# Reading a Minibinder Interface One Change at a Time

The target is a pistil-specific extensin-like protein from the plant family Brassicaceae, and the chain used here may be only one domain of it. The binder is a minibinder, a small helical protein. Every structure and every outcome below is computed, not measured, and whether any of these designs really binds is unknown.

Target sequence: MGFIVKPPVYPPTKAPVKPPVSPPTKPPVTPPVYPPKFNRSLVAVRGTVYCKSCKYAAFNTLLGAKPIEGATVKLVCKSKKNITSETTTDKNGYFLLLAPKTVTNFGFRGCRVYLVKSKDYKCSKVSKLFGGDVGAELKPERRPGKGTVVVNTLTYGLFNVGPFAFNPTCPK

Starting binder sequence: DDPEDRRLMRRFRRLVRRAKKASGATKRRLVEQIDAISFELIFRAAGDPRLMARIKALVAEYAPVLARFLEEMQ

Folding the sequences together gives this model.
């Protein structure tokens, strides 16, 4: 008996209401995937931005990489007039980019996220990592219970990009 | 917390142990697999500072293996 008591869901053998059976189970209410066409949500995109290590520059790795605060990240969503939004990374290299309210989860495939510029002039060349240079596709957050975020009382469907990185100017 | 995060971290550690003992092409292939798992973990940790701290600690165990691999390539 894992957890169920009460509700009305019975196998149909007979009149249901009074008997104490029930499993049912309602499963977790919604699938963890992209919502149906009638369940619109706002869009938020998160990710991280790093400066790659000069020591490991020959490898496709973030080993030794440092997070970059104040890096600019831009969302562009295709529309009759393209919709854009920008944010900057925090001290841990994290960003949470809130798309304008006119963008919904039904149109997320028309959106791309770009790594734009660094606050650190010594680490300012956009790398190809995860498509930050050419525009990264949004990937819905599919982990159960983690697909939304609330900001200023509004609920946003959560999407991920990155990680992104800048290439540093390396000493010879 | 998340079983998939724990699974990825266990696989990361296993691959690092194998890479310490490997050389040449085998070590290169293991390093590539380790890096791919680190990208997946960083991707999953976006916005999760506790998970990110755990990943940083995990990746610190890898740094000596990669440093030695760089020496072997010279």
């Amino acid at each position: 008996m894992g957890f169920i008591v009460k509700p009305p869901v019975y196998p149909p053998t007979k009149a249901p209401v009074k008997p104490p059976v029930s499993p049912p189970t309602k499963p977790p209410v919604t699938p963890p995937v992209y919502p149906p066409k009638f369940n619109r949500s706002l869009v938020a995109v998160r990710g991280t931005v790093y400066c790659k290590s000069c020591k490991y520059a020959a490898f496709n790795t973030l080993l030794g990489a440092k997070p970059i605060e104040g890096a600019t990240v831009k969302l562009v969503c295709k529309s009759k007039k393209n919709i854009t939004s920008e944010t900057t990374t925090d001290k841990n290299g994290y960003f949470l980019l809130l798309a304008p309210k006119t963008v919904t989860n039904f149109g997320f495939r028309g959106c791309r996220v770009y790594l734009v510029k660094s606050k650190d002039y010594k680490c300012s060349k956009v790398s190809k990592l995860f498509g930050g240079d050419v525009g990264a596709e949004l990937k819905p957050e599919r982990r159960p219970g983690k697909g939304t975020v609330v900001v200023n009382t509004l609920t946003y469907g959560l999407f991920n990009v990155g990680p992104f990185a800048f290439n540093p100017t390396c000493p010879k | 917390d998340d079983p998939e995060d724990r699974r990825l971290m266990r696989r990361f550690r296993r691959l690092v142990r194998r890479a310490k003992k490997a050389s040449g092409a085998t070590k290169r292939r293991l390093v590539e697999q380790i890096d791919a798992i680190s990208f997946e973990l960083i991707f999953r940790a976006a916005g999760d500072p506790r998970l990110m701290a755990r990943i940083k600690a995990l990746v610190a165990e890898y740094a000596p293996v990669l440093a030695r691999f760089l020496e072997e390539m010279q």

The target's site combines strands and loops. On one side, a loop presents the target's Tyr56, Phe59, Thr61, Leu62 and Leu63, a largely greasy surface with some polar groups. On the other side sit the target's Arg46, Tyr50, Arg143, Asn160 and Pro163, where charge and polarity matter more.

The starting binder covers this site with two helices and the loop between them. From helix 2, its Asp35 hydrogen-bonds to the target's Thr61, Phe39 and Ile42 pack into the greasy patches, and Phe43 and Arg44 lie toward Asn160 and Arg143. From helix 3, its Leu66, Phe69, Leu70 and Met73 rest on the target's Tyr56 and Phe59.

Each mutant below is built on the running best, meaning the best design so far, and is compared with it.

## 1. Y62F

The first mutant changes Tyr62, on the binder's helix 3, to Phe. It seems that Y62F, when placed in the running best, is favorable to predicted binding, and by a large margin. Tyr62 packs against the target's Leu63, while Phe62 only grazes the target's Thr61. The contacts therefore do not account for the gain; perhaps losing a polar hydroxyl suits this greasy edge. Phe62 is carried forward.

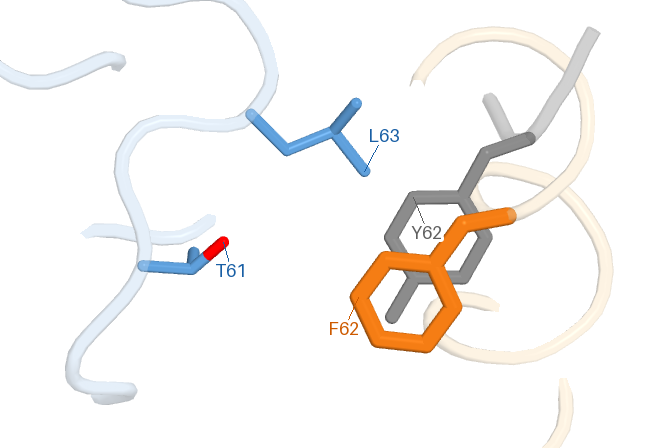
Y62F in close-up, with the old side chain in gray, the new one in orange, and the target's Thr61 and Leu63 in blue. Each close-up shows one of several predicted models, with close polar atoms joined by dashes; only those that persist from model to model count as bonds in the text.

## 2. D35M

This change replaces Asp35, on the binder's helix 2, with Met. Introducing D35M into the binder keeps its predicted affinity for the target about the same. Asp35 hydrogen-bonds to the target's Thr61 and packs against it; Met35 loses the hydrogen bond but keeps the packing. Met's greasy bulk may roughly repay the lost polar contact. The running best keeps Asp35.

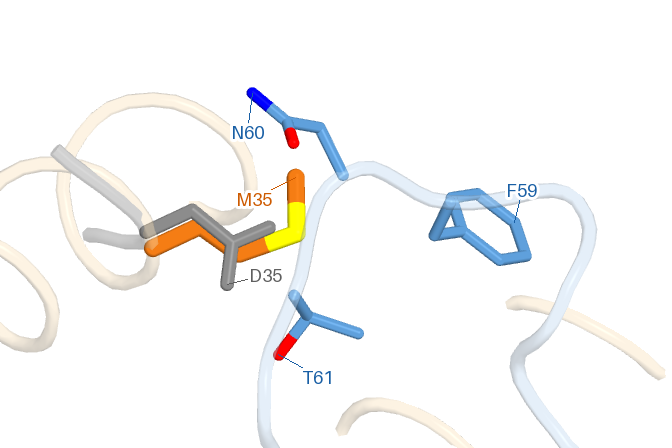
D35M in close-up, with the target's Phe59, Asn60 and Thr61.

## 3. D2N

Here Asp2, in the loop at the start of the binder, becomes Asn. With D2N, the overall complex is predicted to be much more loosely bound. Both side chains only skim the target's Arg143, but in the mutant the binder's Arg44 also loses its packing against that same residue. Asn is close to Asp in size but has no charge, so the likely loss is Asp2's attraction to a positive arginine. Asp2 stays.

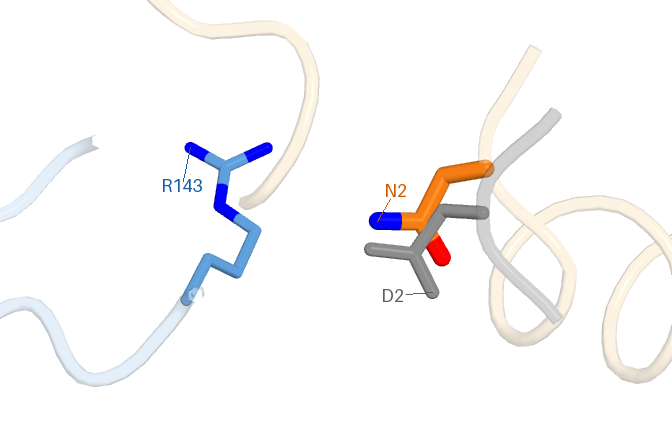
D2N in close-up, with the target's Arg143.

## 4. A46R

Ala46 sits in the loop between the binder's helices 2 and 3, and this change makes it Arg. According to the prediction, A46R makes the binder far worse at holding the target. Ala46 packs neatly against the target's Arg46 and Gly47. With Arg46 in the binder, the model no longer settles on a trustworthy placement, so no new contacts can be read. A long, positive side chain facing the target's own Arg46 is a plausible cause. Ala46 is retained.

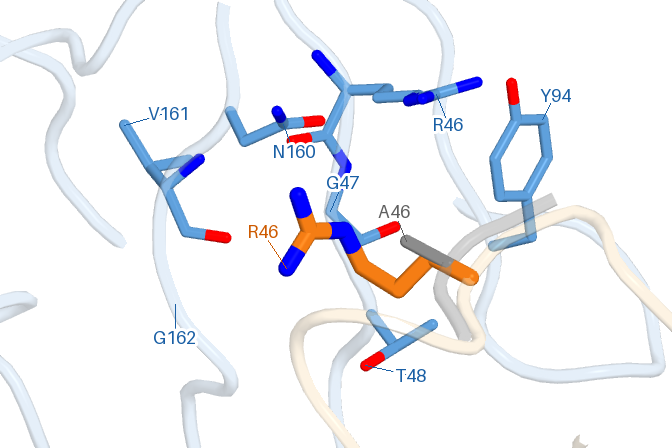
A46R laid onto the earlier design's pose, with the target's Arg46, Gly47, Thr48, Tyr94, Asn160, Val161 and Gly162.

## 5. A63K

Ala63, on the binder's helix 3, changes to Lys. In terms of predicted binding, A63K is a large step backward from the running best. Lys63 still packs against the target's Leu63, as Ala63 does, yet the binder's Ile42 loses the target's Pro163 and its Ala46 loses Gly47. A charged side chain is probably a poor partner for a leucine, though that does not explain the losses farther away. Ala63 remains.

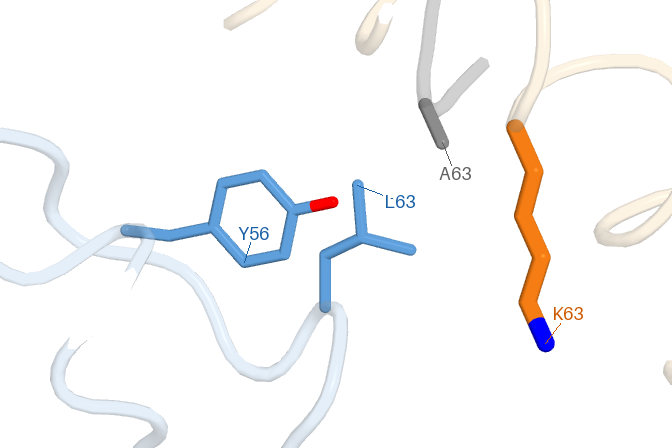
A63K in close-up, with the target's Tyr56 and Leu63.

## 6. I42M

This mutant puts Met in place of Ile42, on the binder's helix 2. It seems that I42M, when placed in the running best, is strongly unfavorable to predicted binding. Ile42 fills a greasy spot formed by the target's Tyr50, Leu62 and Pro163. With Met42 the model gives no dependable placement. Met is as greasy as Ile but longer and unbranched, so shape may matter here as much as greasiness. Ile42 stays in the running best.

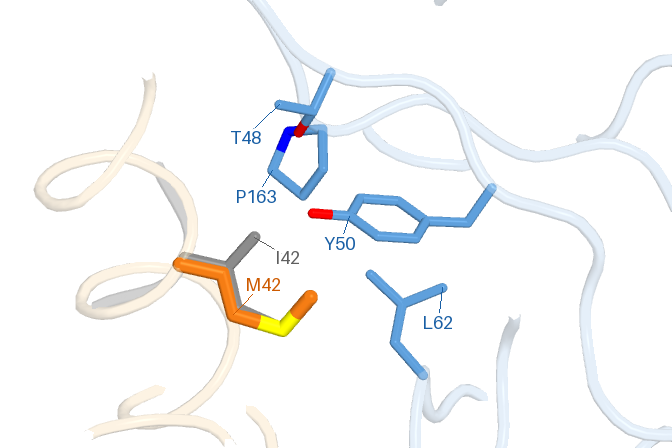
I42M laid onto the earlier design's pose, with the target's Thr48, Tyr50, Leu62 and Pro163.

## 7. M52F

Met52, on the binder's helix 3, becomes Phe. Introducing M52F into the binder sharply lowers its predicted affinity for the target. Met52 has only a light touch on the target's Tyr50, and the mutant's placement is too uncertain to interpret. Phe is bulkier and stiffer than Met, which may make it hard to accommodate, but so slight a contact does not explain so large a drop. Met52 is kept.

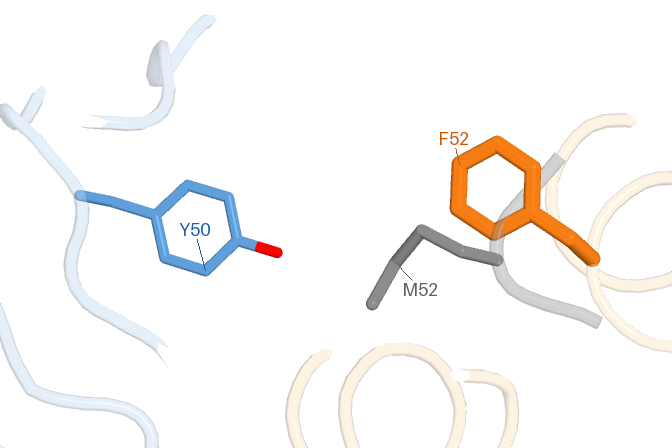
M52F in close-up, with the target's Tyr50.

## 8. A46L

The binder's loop residue Ala46 changes again, this time to Leu. With A46L, the overall complex is predicted to be much more loosely bound. Leu46 does pack, against the target's Arg46 and Asn160, but the binder shifts as a whole. Its Ile42 loses the target's Tyr50, its Leu66 loses Leu63, and its Arg44 moves away from Arg143. Leu carries no charge, so size alone may be enough to disturb this tight spot. Ala46 stays.

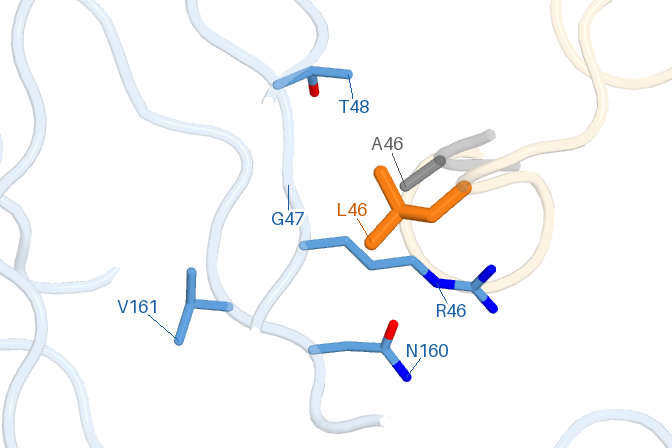
A46L in close-up, with the target's Arg46, Gly47, Thr48, Asn160 and Val161.

## 9. M52Q

Met52, on the binder's helix 3, now changes to Gln. According to the prediction, M52Q makes the binder far worse at holding the target. The side chain trades its light touch on the target's Tyr50 for an equally light one on Asn92. The binder's Ala67 gains the target's Tyr56, but Leu66 loses it, while Asp35 and Ala63 lose their packing against Thr61 and Leu63. Gln is more polar than Met, which may suit this position less well. Met52 remains.

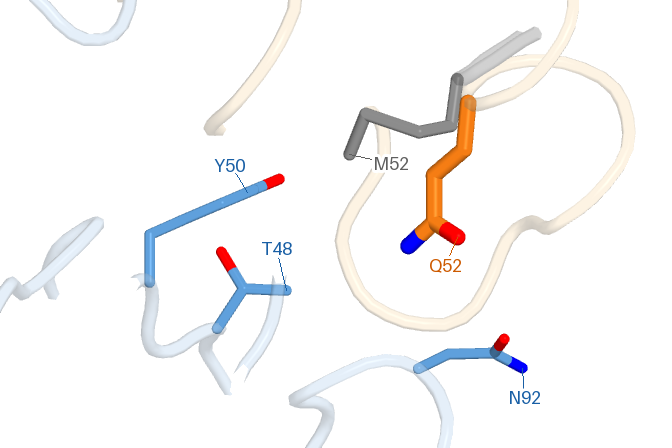
M52Q in close-up, with the target's Thr48, Tyr50 and Asn92.

## 10. R44D

Arg44, at the end of the binder's helix 2, changes to Asp. In terms of predicted binding, R44D is a large step backward from the running best. Arg44 packs against the target's Arg143 despite their like charges, and its backbone hydrogen-bonds to that residue. Asp44 should attract Arg143, yet the model finds no reliable placement. Simple charge matching therefore fails to predict the result; Asp's much shorter side chain may be part of the reason. Arg44 is retained.

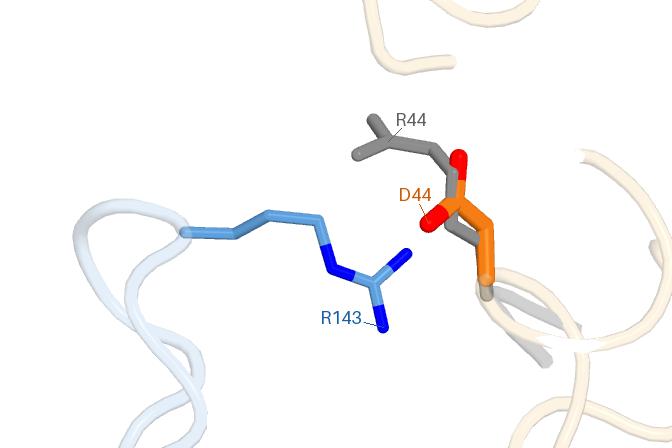
R44D in close-up, with the target's Arg143.

## 11. F62I

Phe62, brought in by the first mutant on helix 3, changes to Ile. It seems that F62I, when placed in the running best, is inconsequential for predicted binding. Ile62 brushes the target's Leu63 where Phe62 brushes Thr61. The pose shifts, and the binder's Asp35 loses its hydrogen bond to Thr61, while Ala63 and Leu66 lose Leu63. The contacts alone would suggest a loss, so they do not explain the tie. Both side chains are greasy, which may be what counts here. The running best keeps Phe62.

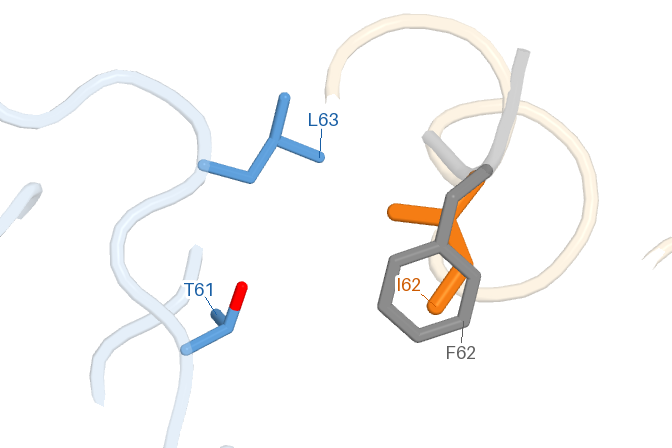
F62I in close-up, with the target's Thr61 and Leu63.

## 12. R44T

The binder's Arg44, on helix 2, is now replaced by Thr. Introducing R44T into the binder sharply lowers its predicted affinity for the target. Arg44's packing against the target's Arg143 has no readable replacement, because the mutant's placement is unreliable. Thr removes the like-charge clash but is also much shorter, so the reach of Arg may be worth more than the relief. Arg44 stays.

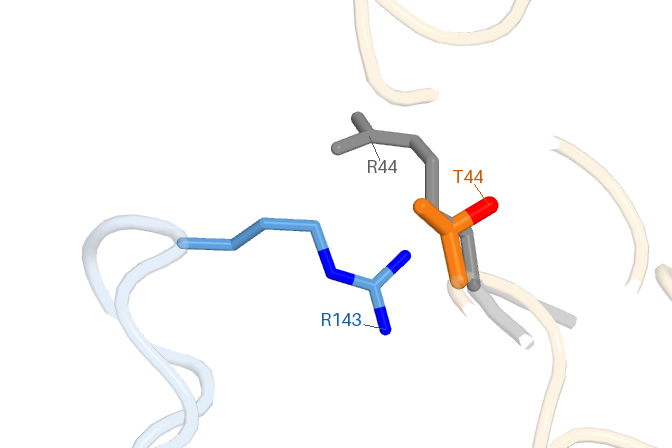
R44T in close-up, with the target's Arg143.

## 13. L70W

Leu70, near the end of the binder's helix 3, becomes Trp. With L70W, the overall complex is predicted to be much more loosely bound. Leu70 packs against the target's Tyr56 and Phe59; Trp70 keeps both and adds Thr61. But the pose shifts, and although the binder's Gln74 gains Phe59, its Phe69 loses that residue, Leu66 loses Tyr56, and Ala63 loses Leu63. Trp's bulk probably displaces neighbors that were already well placed. Leu70 is kept.

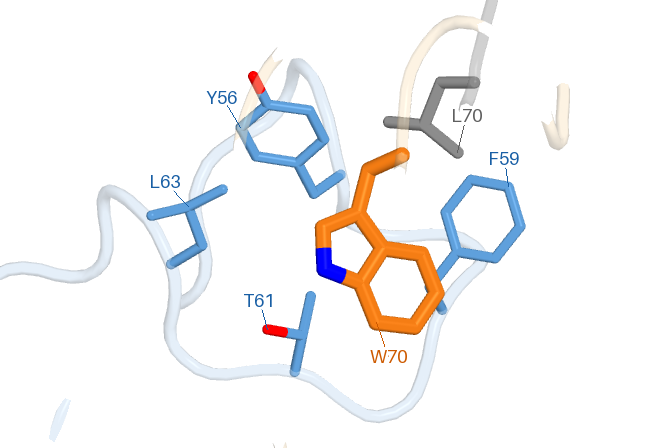
L70W with the old binder laid onto the new pose, and the target's Tyr56, Phe59, Thr61 and Leu63.

## 14. R44F

At the binder's position 44, on helix 2, Arg now gives way to Phe. According to the prediction, R44F makes the binder far worse at holding the target. Phe44 still packs against the target's Arg143, but the pose shifts and the binder's Ala46 loses its packing on the target's Arg46. Bulk and contact are evidently not enough here; Arg's flexible, polar character may also matter. Arg44 remains in the running best.

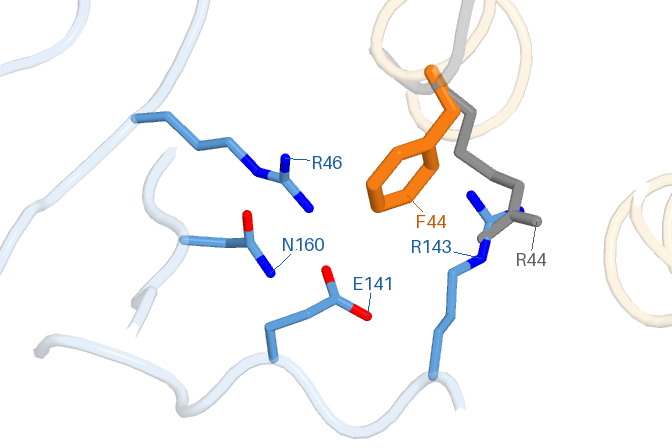
R44F with the old binder laid onto the new pose, and the target's Arg46, Glu141, Arg143 and Asn160.

## 15. I42V

Ile42, on the binder's helix 2, changes to Val. In terms of predicted binding, I42V is a large step backward from the running best. Ile42 packs against the target's Tyr50, Leu62 and Pro163, whereas the model cannot place Val42 with confidence. Val is branched like Ile but smaller, so it may underfill the spot. Ile42 stays.

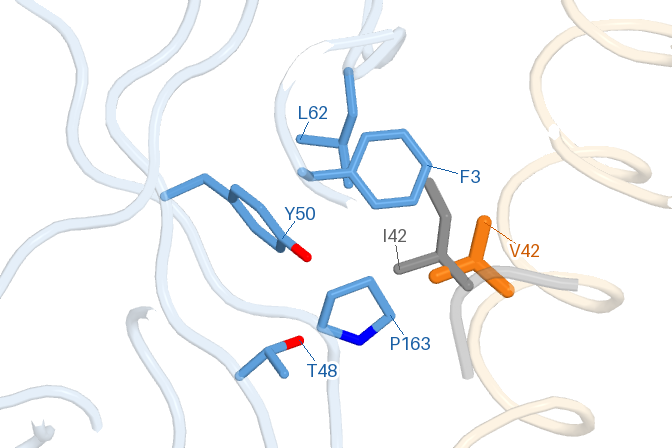
I42V in close-up, with the target's Phe3, Thr48, Tyr50, Leu62 and Pro163.

## 16. A63W

Ala63, on the binder's helix 3, changes to Trp. It seems that A63W, when placed in the running best, is strongly unfavorable to predicted binding. Ala63 packs closely against the target's Leu63, and the mutant yields no placement firm enough to show what Trp63 would touch. Trp is greasy but very large, so there may simply be no room for it. Ala63 is retained.

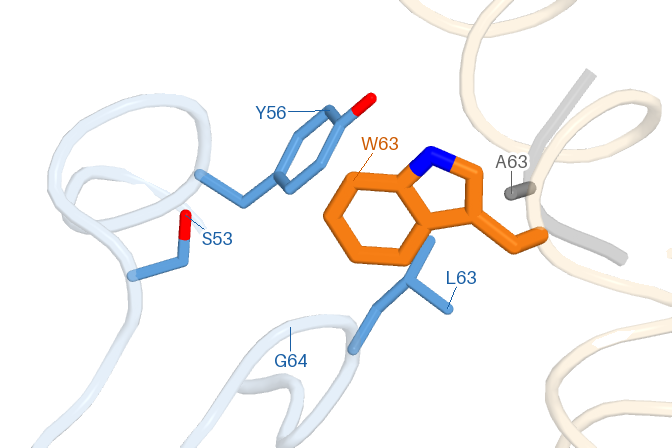
A63W in close-up, with the target's Ser53, Tyr56, Leu63 and Gly64.

## 17. V59L

Val59, on the binder's helix 3, changes to Leu. Introducing V59L into the binder raises its predicted affinity for the target, a plain gain. Val59 merely grazes the target's Leu63, while Leu59 packs against it. The slightly longer greasy side chain probably makes better use of a greasy partner. Leu59 is carried forward.

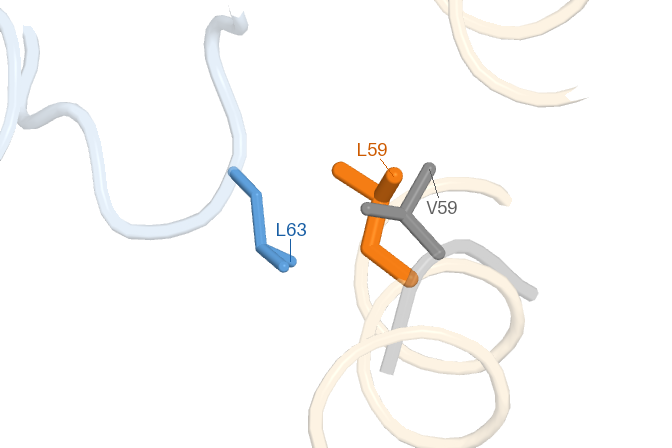
V59L in close-up, with the target's Leu63.

## 18. F43M

Phe43, on the binder's helix 2, changes to Met. With F43M, the overall complex is predicted to be much more tightly bound. Phe43 packs against the target's Lys139, Asn160 and Val161, while Met43 keeps only Asn160. Fewer neighbors would not suggest a gain, so the contacts leave it unexplained; Met's flexibility may let it settle more easily than a rigid ring. Met43 joins the running best.

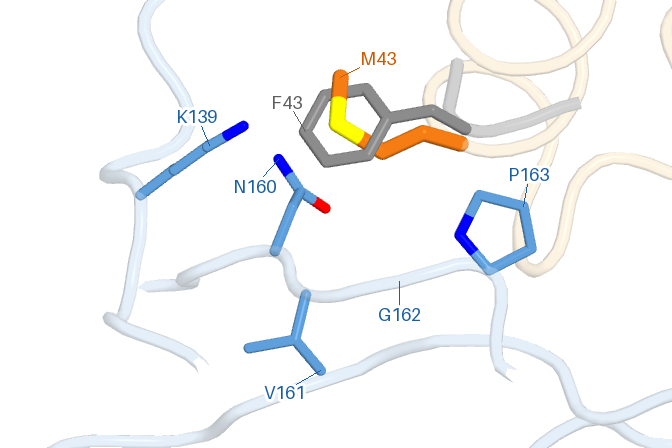
F43M in close-up, with the target's Lys139, Asn160, Val161, Gly162 and Pro163.

## The overall best

The best design is the one reached with F43M. It carries Y62F, V59L and F43M together, and it is predicted to bind far better than the starting binder.

Final binder sequence: DDPEDRRLMRRFRRLVRRAKKASGATKRRLVEQIDAISFELIMRAAGDPRLMARIKALLAEFAPVLARFLEEMQ

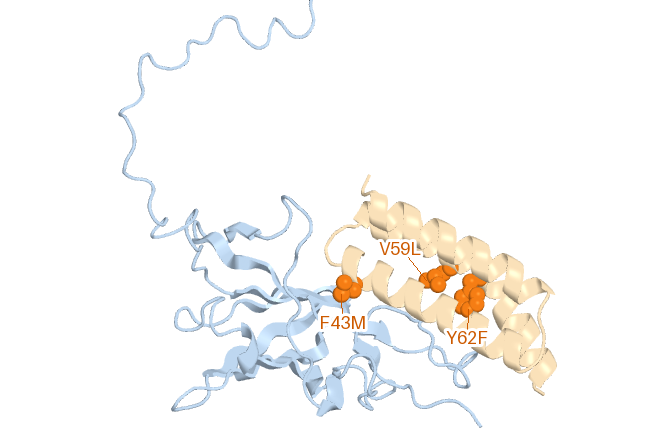
The whole final complex, with the target in pale blue, the binder in pale orange, and the side chains that differ from the start as orange spheres.

## What this target wants from a binder

The predictions favor a binder whose helix 3 lays greasy side chains of moderate size along the target's Tyr56, Phe59 and Leu63. Leu suits position 59 better than Val, and Leu suits position 70 better than Trp. At position 62, Phe and Ile come out level, and Phe is well ahead of Tyr. Position 63 appears to need something small: both Lys and Trp fare much worse than Ala. Met is the best residue tried at position 52, although its light contact does not show why.

On helix 2, position 42 is exacting. Ile is favored over both the longer Met and the smaller Val against the target's Tyr50, Leu62 and Pro163. Position 43 favors Met over Phe beside the target's Asn160. Position 35 is more forgiving, since Asp and Met are predicted to be about equal there.

Near the target's arginines, intuition about charge is only partly reliable. Asp2 is favored over Asn close to Arg143, which fits simple attraction. Yet Arg44 is favored beside that same residue over Asp, Thr and Phe. In the loop, Ala46 fits against the target's Arg46 and Gly47, and both Arg and Leu are strongly disfavored there.

The things to avoid, then, are bulk where the binder sits close, charge against the greasy loop, and the assumption that more contact means better binding. Trp70 and Leu46 both find partners on the target and still lose, while Met43 touches less and gains. The binder's Phe39, Leu66, Phe69 and Met73 also pack on the target in the final model, but no change tests them here, so their importance is only suggested by their contacts.